Engineer: The target is a transposase from Hyphomicrobiales: MNPFPMGTGVKVWLSTGHTDMRCGFPSLALRVQEVLKHDPLGGHLFCFRGRRGDLVKLIWHDGQGACLFTKKLERGRFIWPNVEGGAVAITPAQLSYLLDYAF

The starting minibinder is: PPPTIIEVKALPNENPQLPGYRLAEVTVTKGGETVTQKMYYTRDANGNQIVHEIFSGNEEIKSFEVDDDDLWDAGRKANDELDAQ

Predicted structure:
Amino acid sequence: MNPFPMGTGVKVWLSTGHTDMRCGFPSLALRVQEVLKHDPLGGHLFCFRGRRGDLVKLIWHDGQGACLFTKKLERGRFIWPNVEGGAVAITPAQLSYLLDYAF
Amino acid sequence: PPPTIIEVKALPNENPQLPGYRLAEVTVTKGGETVTQKMYYTRDANGNQIVHEIFSGNEEIKSFEVDDDDLWDAGRKANDELDAQ
Repeated sequence: MNPFPMGTGVKVWLSTGHTDMRCGFPSLALRVQEVLKHDPLGGHLFCFRGRRGDLVKLIWHDGQGACLFTKKLERGRFIWPNVEGGAVAITPAQLSYLLDYAF
Repeated sequence: PPPTIIEVKALPNENPQLPGYRLAEVTVTKGGETVTQKMYYTRDANGNQIVHEIFSGNEEIKSFEVDDDDLWDAGRKANDELDAQ
């Protein structure tokens, strides 16, 4: 079971490049603010993939605190959208598909 | 470079939003700095490791800036400690 907030107004933003996975919440939140031009504390989900493709990090703020979710694949790599622009909006169903399937 | 020191203390998980996760208090000492944080660990049905970190309050909170290897080493230690109980 994934702990993500999935309320009606929650948007999911996917970073389209690679991100240094040594980053925790503060560094990723700064990237959301400075690079993606979004509010990391606004109640939305922001997703990042590492260079090796086997690691994903998601950040959000649930109104009570900052949250960081990290998932590492035992085999394979996450299938990431090949889209320019720095960030792309995806649906919660697309997020679930992305997290559950690898090649 | 000086070794990163990771200390793990298993705790009971009483967070109803994270059923099935294992809770550990993880202390990382790197370069003379020490940070202690609660980390929630689980695996999905395929055995992939999941780490969830929750920072209390609505204030900006400093978290670990550690290599992936150190993060997963902490997860292994946390799981081993919890399994020993």

Analyst: All structures here, and all calls on whether binding rises, falls or holds, are computed rather than measured.

Engineer: What is the verdict on H52S/G57N/W72E in the binder?

Analyst: Detrimental, by prediction. Binder H52 rests against target P3 and W60 and hydrogen-bonds to the L68 backbone, whereas serine only grazes P3 and L68. G57N loses a backbone hydrogen bond with target Q64. W72E trades packing against target L55, T70 and K72 for a salt bridge with K57. Any of these losses could matter, and the starting design stays.

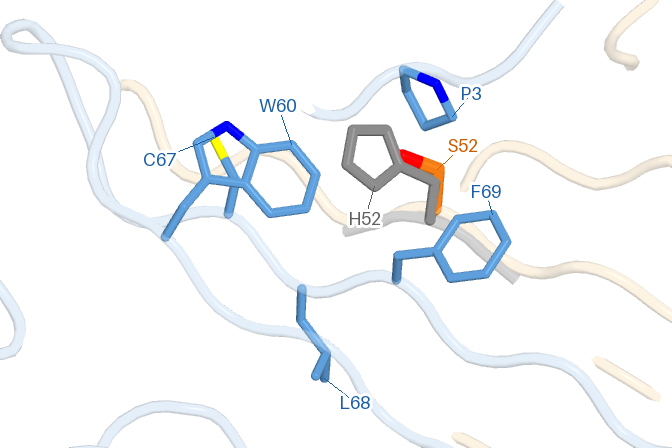
H52S near target P3, W60 and L68, with the old side chain gray, the new one orange and target residues blue. Only one of the repeated predictions is pictured each time, with dashes for its possible hydrogen bonds; the description keeps to bonds found in a majority of the models.

Engineer: F55Y/K62R/L71P would impair recognition of the target. True?

Analyst: Not true; predicted recognition stays steady. Binder Y55 keeps the backbone hydrogen bond and packing with target A66 but loses contact with F25. K62R and L71P give up only faint contacts with target P26 and T70, respectively. A few neighboring contacts also go, with no clear cost. The mutations are not kept.

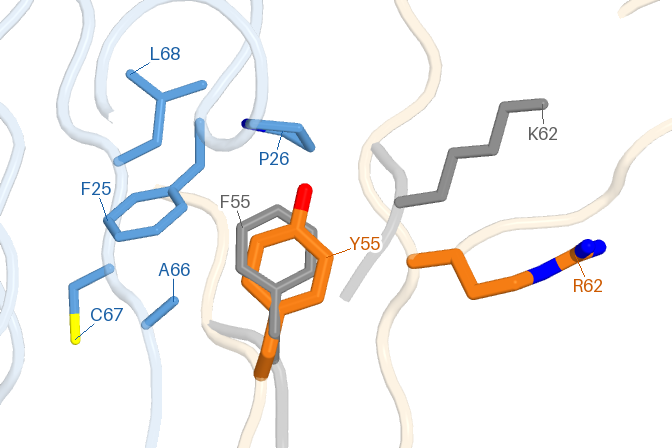
F55Y and K62R with target F25, P26 and A66.

Engineer: Does E65G strengthen the binder's hold on the target?

Analyst: No, modelled binding stays roughly where it is. This binder loop loses its hydrogen bond to target S27, while binder D68 and D69 gain salt bridges with target K57 and K72. Those gains may offset this loss and a few others. The starting design remains the best so far.

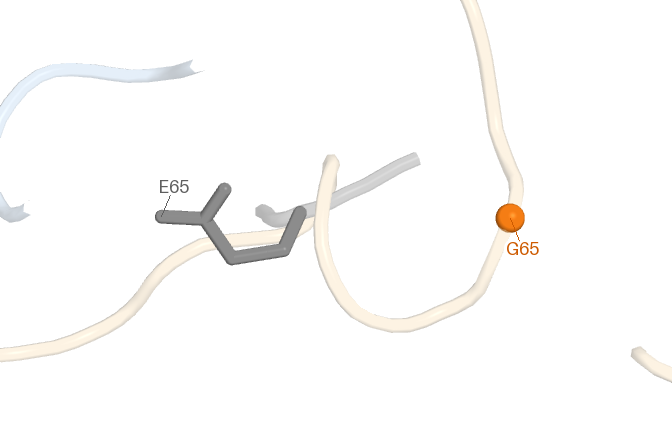
E65G, with the old binder laid onto the new pose and no target residue close enough to draw.

Engineer: So if I introduce S63E, does binding go down?

Analyst: No, it is predicted to go up. In the same binder loop, S63 touches target P26 and hydrogen-bonds to the F25 backbone. Glutamate lies along target C23, G24, P26 and S27, bonding to the backbones of G24 and S27 and to the S27 side chain. A target helix begins here, and the exposed amides at a helix start often welcome a carboxylate, which may contribute. S63E is carried forward.

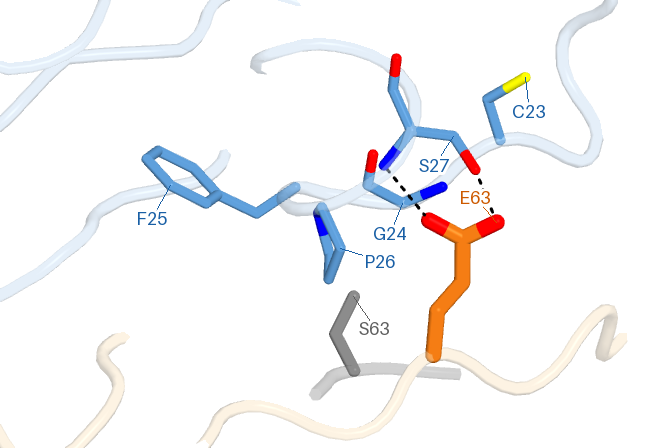
S63E beside the target stretch from C23 to S27.

Engineer: Predict the direction in which V51I shifts affinity.

Analyst: Neither direction; computed affinity is about unchanged. Position 51, on the binder's fourth strand, pairs with target T70 through a backbone hydrogen bond. Both of these strand-friendly residues make that bond, and the extra carbon finds no target contact. The S63E design stays the best so far.

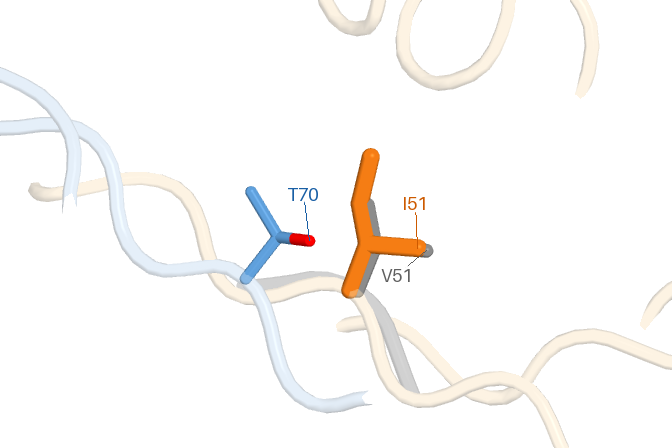
V51I opposite target T70.

Engineer: And the verdict on D68Q?

Analyst: Neutral in the predictions. On the binder's helix, D68 forms a salt bridge with target K57. The longer, uncharged glutamine instead settles against target L55 and T70, apparently an even exchange of charge pairing for packing. The mutation is not adopted here.

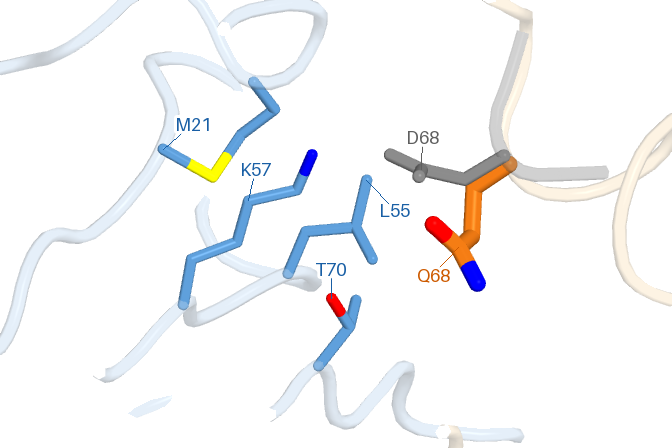
D68Q among target M21, L55, K57 and T70.

Engineer: Is it true that N46M would impair recognition?

Analyst: No, recognition is expected to hold steady. This binder loop residue only brushes target E74, as either asparagine or methionine, so the more hydrophobic side chain seems to have little to bury against. N46 stays.

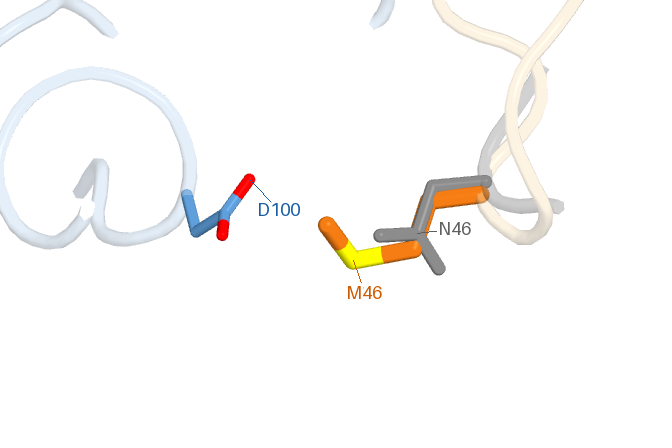
N46M with target D100.

Engineer: Does P19K tighten the hold on the target?

Analyst: No, predicted binding is much the same. Neither proline nor lysine makes a lasting target contact from this binder loop, so the added charge has no evident partner. The best design so far still carries only S63E.

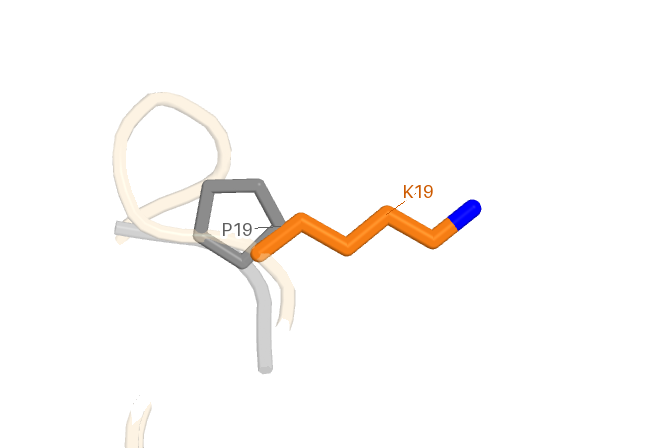
P19K, with no target residue near enough to show.

Engineer: If I put in V51L, does binding drop?

Analyst: No, it holds steady in the model. Leucine keeps the backbone hydrogen bond with target T70, just as valine and isoleucine do. That suggests the target reads this position mainly through its backbone, at least among these aliphatic residues. V51L is set aside.

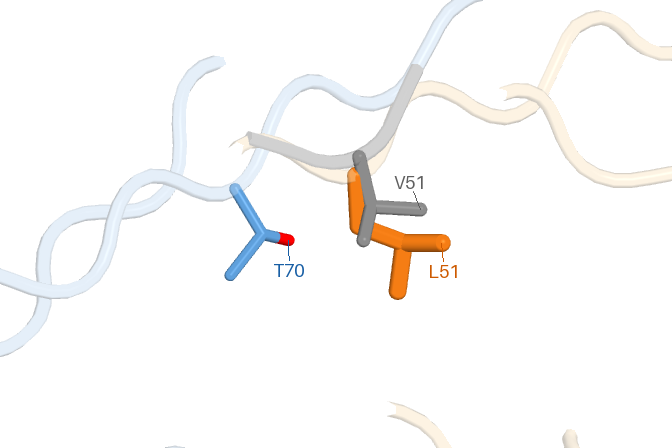
V51L across from target T70.

Engineer: Which way does W72F shift affinity?

Analyst: Upward; affinity is predicted to rise. In the best design so far, W72 on the binder's helix no longer has a stable target contact. Phenylalanine nestles against target L55, T70 and K72. The smaller, wholly nonpolar ring may better fit this patch of leucine, threonine methyl and lysine hydrocarbon. W72F joins S63E.

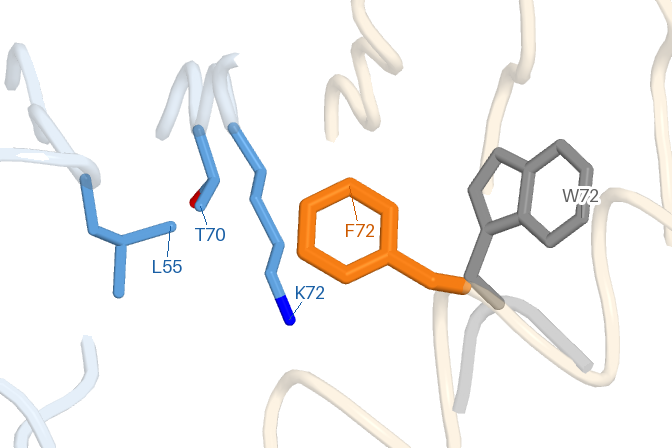
W72F facing target L55, T70 and K72.

Engineer: Your verdict on H52N?

Analyst: Detrimental, as computed. From the fourth strand, binder H52 contacts target P3, W60 and C67 and hydrogen-bonds to the L68 backbone. Asparagine touches target P3 and F69 but loses the rest, and binder F72 slips off target L55. Histidine probably suits this site because it offers both a ring for packing and a polar nitrogen. H52 stays.

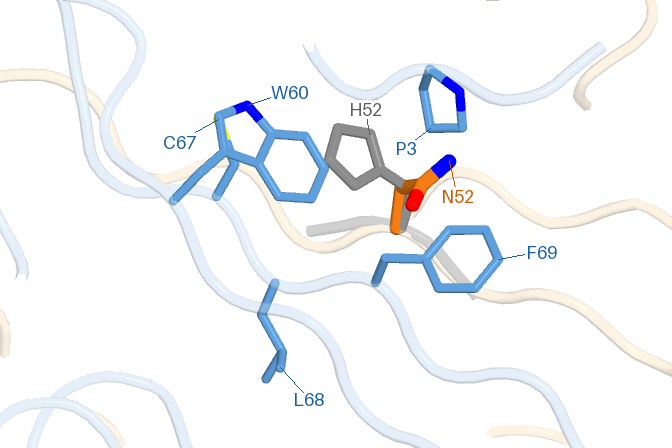
H52N with target P3, W60, C67, L68 and F69.

Engineer: F64I would impair recognition. True or false?

Analyst: False; modelled recognition is steady. Although it sits next to E63 in the binder loop, position 64 makes no persistent target contact with either side chain. S63E/W72F remains the best design so far.

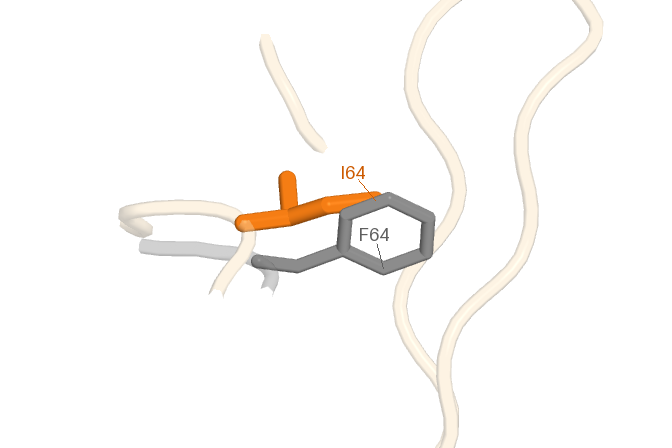
F64I, with no target residue within drawing range.

Engineer: Does I50Q/E53I/F72H strengthen binding?

Analyst: No, predicted binding gets far weaker. On the fourth strand, binder Q50 still lies against target F69 and K71, but puts a polar amide where a hydrocarbon was. Binder I53 keeps the backbone bond with target L68 but loses the packing there. On the helix, F72H retains only target K72, letting go of L55 and T70. Added polarity at two nonpolar contacts is a plausible cause, though no single mutation can be blamed. None is kept.

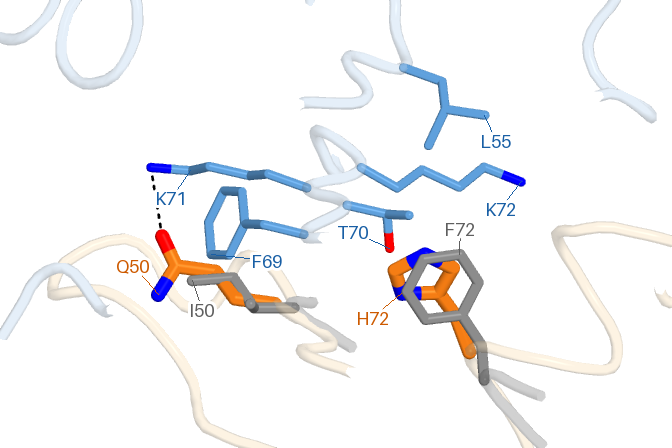
I50Q and F72H with target L55, F69, T70, K71 and K72.

Engineer: So with I50S/H52F/E53T, does binding go down?

Analyst: Yes, it is expected to drop. Binder S50 reaches target F69 but no longer K71. Binder F52 fits against target P3, W60, C67 and F69, yet its ring cannot hydrogen-bond to the L68 backbone. E53T preserves backbone pairing with target L68 and gives up the packing. These effects cannot be separated, and S63E/W72F stands.

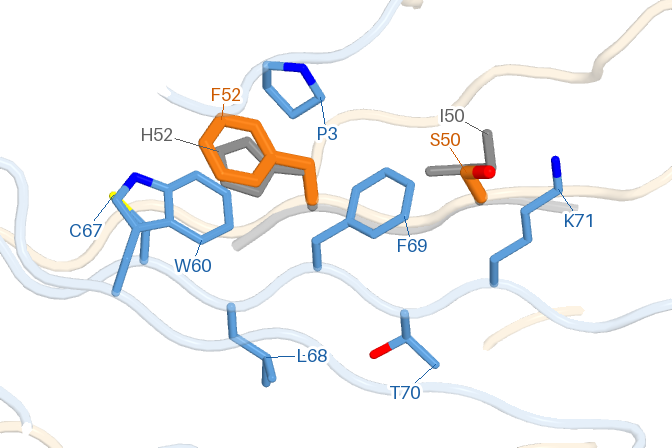
H52F and I50S near target P3, W60, L68, F69 and K71.

Engineer: Predict how R43I shifts affinity.

Analyst: Neither way; computed affinity stays about level. The binder's third strand loses the salt bridge from R43 to target E74, along with that from neighboring D44 to target K71. These pairs may add little because water competes for their charges. R43 is retained.

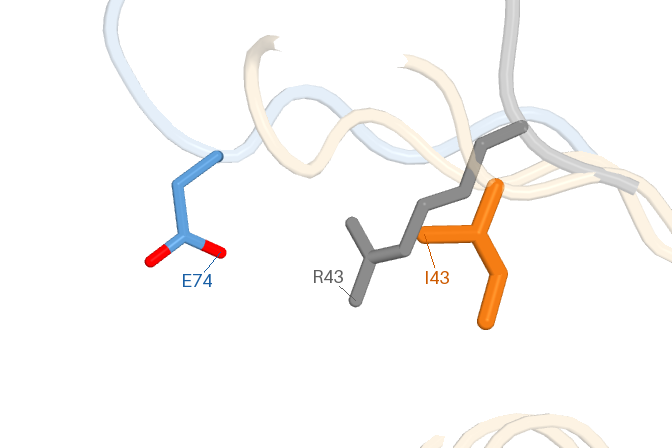
R43I beside target E74.

Engineer: What is the verdict on V51I/D68Q/G75L?

Analyst: Beneficial, by prediction. Binder I51 keeps its backbone bond with target T70. Binder Q68 replaces the salt bridge to target K57 with a hydrogen bond and lies against M21 as well as L55. L75, on the binder's helix, has no settled target contact. Nearby, binder E65 and D69 gain salt bridges with target R22 and R52, though E65 also nears the like-charged target D20.

V51I and D68Q are each neutral alone in the design that still has W72, so the gain could come from G75L, the combination or the changed surroundings. All three are carried forward.

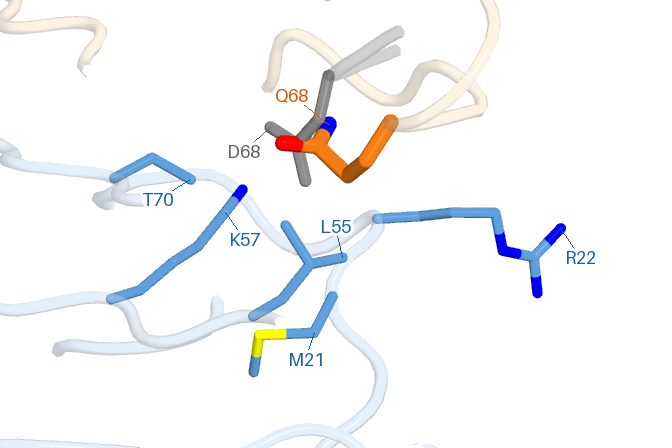
D68Q with target M21, R22, L55, K57 and T70.

Engineer: E63N would impair recognition. Is that true?

Analyst: Not true; predicted recognition holds. Asparagine loses the hydrogen bonds to target G24 and S27 and merely skims P26 and S27. Binder E65 also parts from both target R22 and D20. The contacts do not explain why this costs so little, and they caution against treating glutamate's bonds as essential. E63 stays.

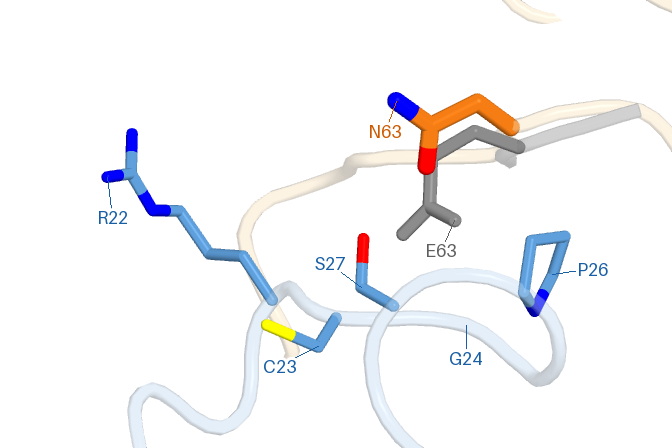
E63N near target G24, P26 and S27.

Engineer: Which design is best overall?

Analyst: The one carrying V51I/S63E/D68Q/W72F/G75L. It is predicted to bind far better than the start, and its interface is modelled with confidence. Its sequence is: PPPTIIEVKALPNENPQLPGYRLAEVTVTKGGETVTQKMYYTRDANGNQIIHEIFSGNEEIKEFEVDQDDLFDALRKANDELDAQ

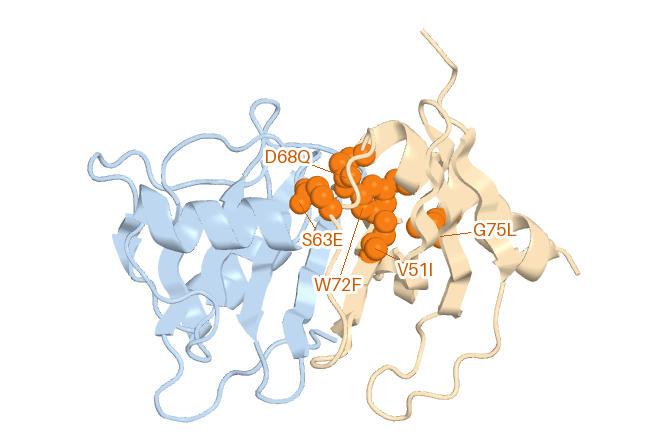
The whole final complex, with the target pale blue, the binder pale orange and side chains that differ from the start as orange spheres.

Engineer: What does this target want from a binder?

Analyst: The predictions favor a strand paired with the target's own, with binder positions 49, 51, 53 and 55 bonding to the backbones of target K72, T70, L68 and A66. Along it, the clearest preference is for histidine at 52, which combines packing near target P3 and W60 with a hydrogen bond. Position 51 accepts valine, isoleucine or leucine. Binder I50 and E53 look worth keeping, though that evidence comes only from combined mutations.

On the binder's helix, they favor phenylalanine at 72 against target L55, T70 and K72, and Q68 in company with I51 and L75. In the loop facing target G24 to S27, glutamate at 63 is preferred to serine, although asparagine does about as well in the final design. Binder positions 19, 43, 46 and 64 tolerate the replacements tried.

The predictions argue against replacing H52, and against combinations that put polar or charged side chains at binder positions 50 or 72. Keeping those packed contacts appears to matter more than keeping any one peripheral salt bridge.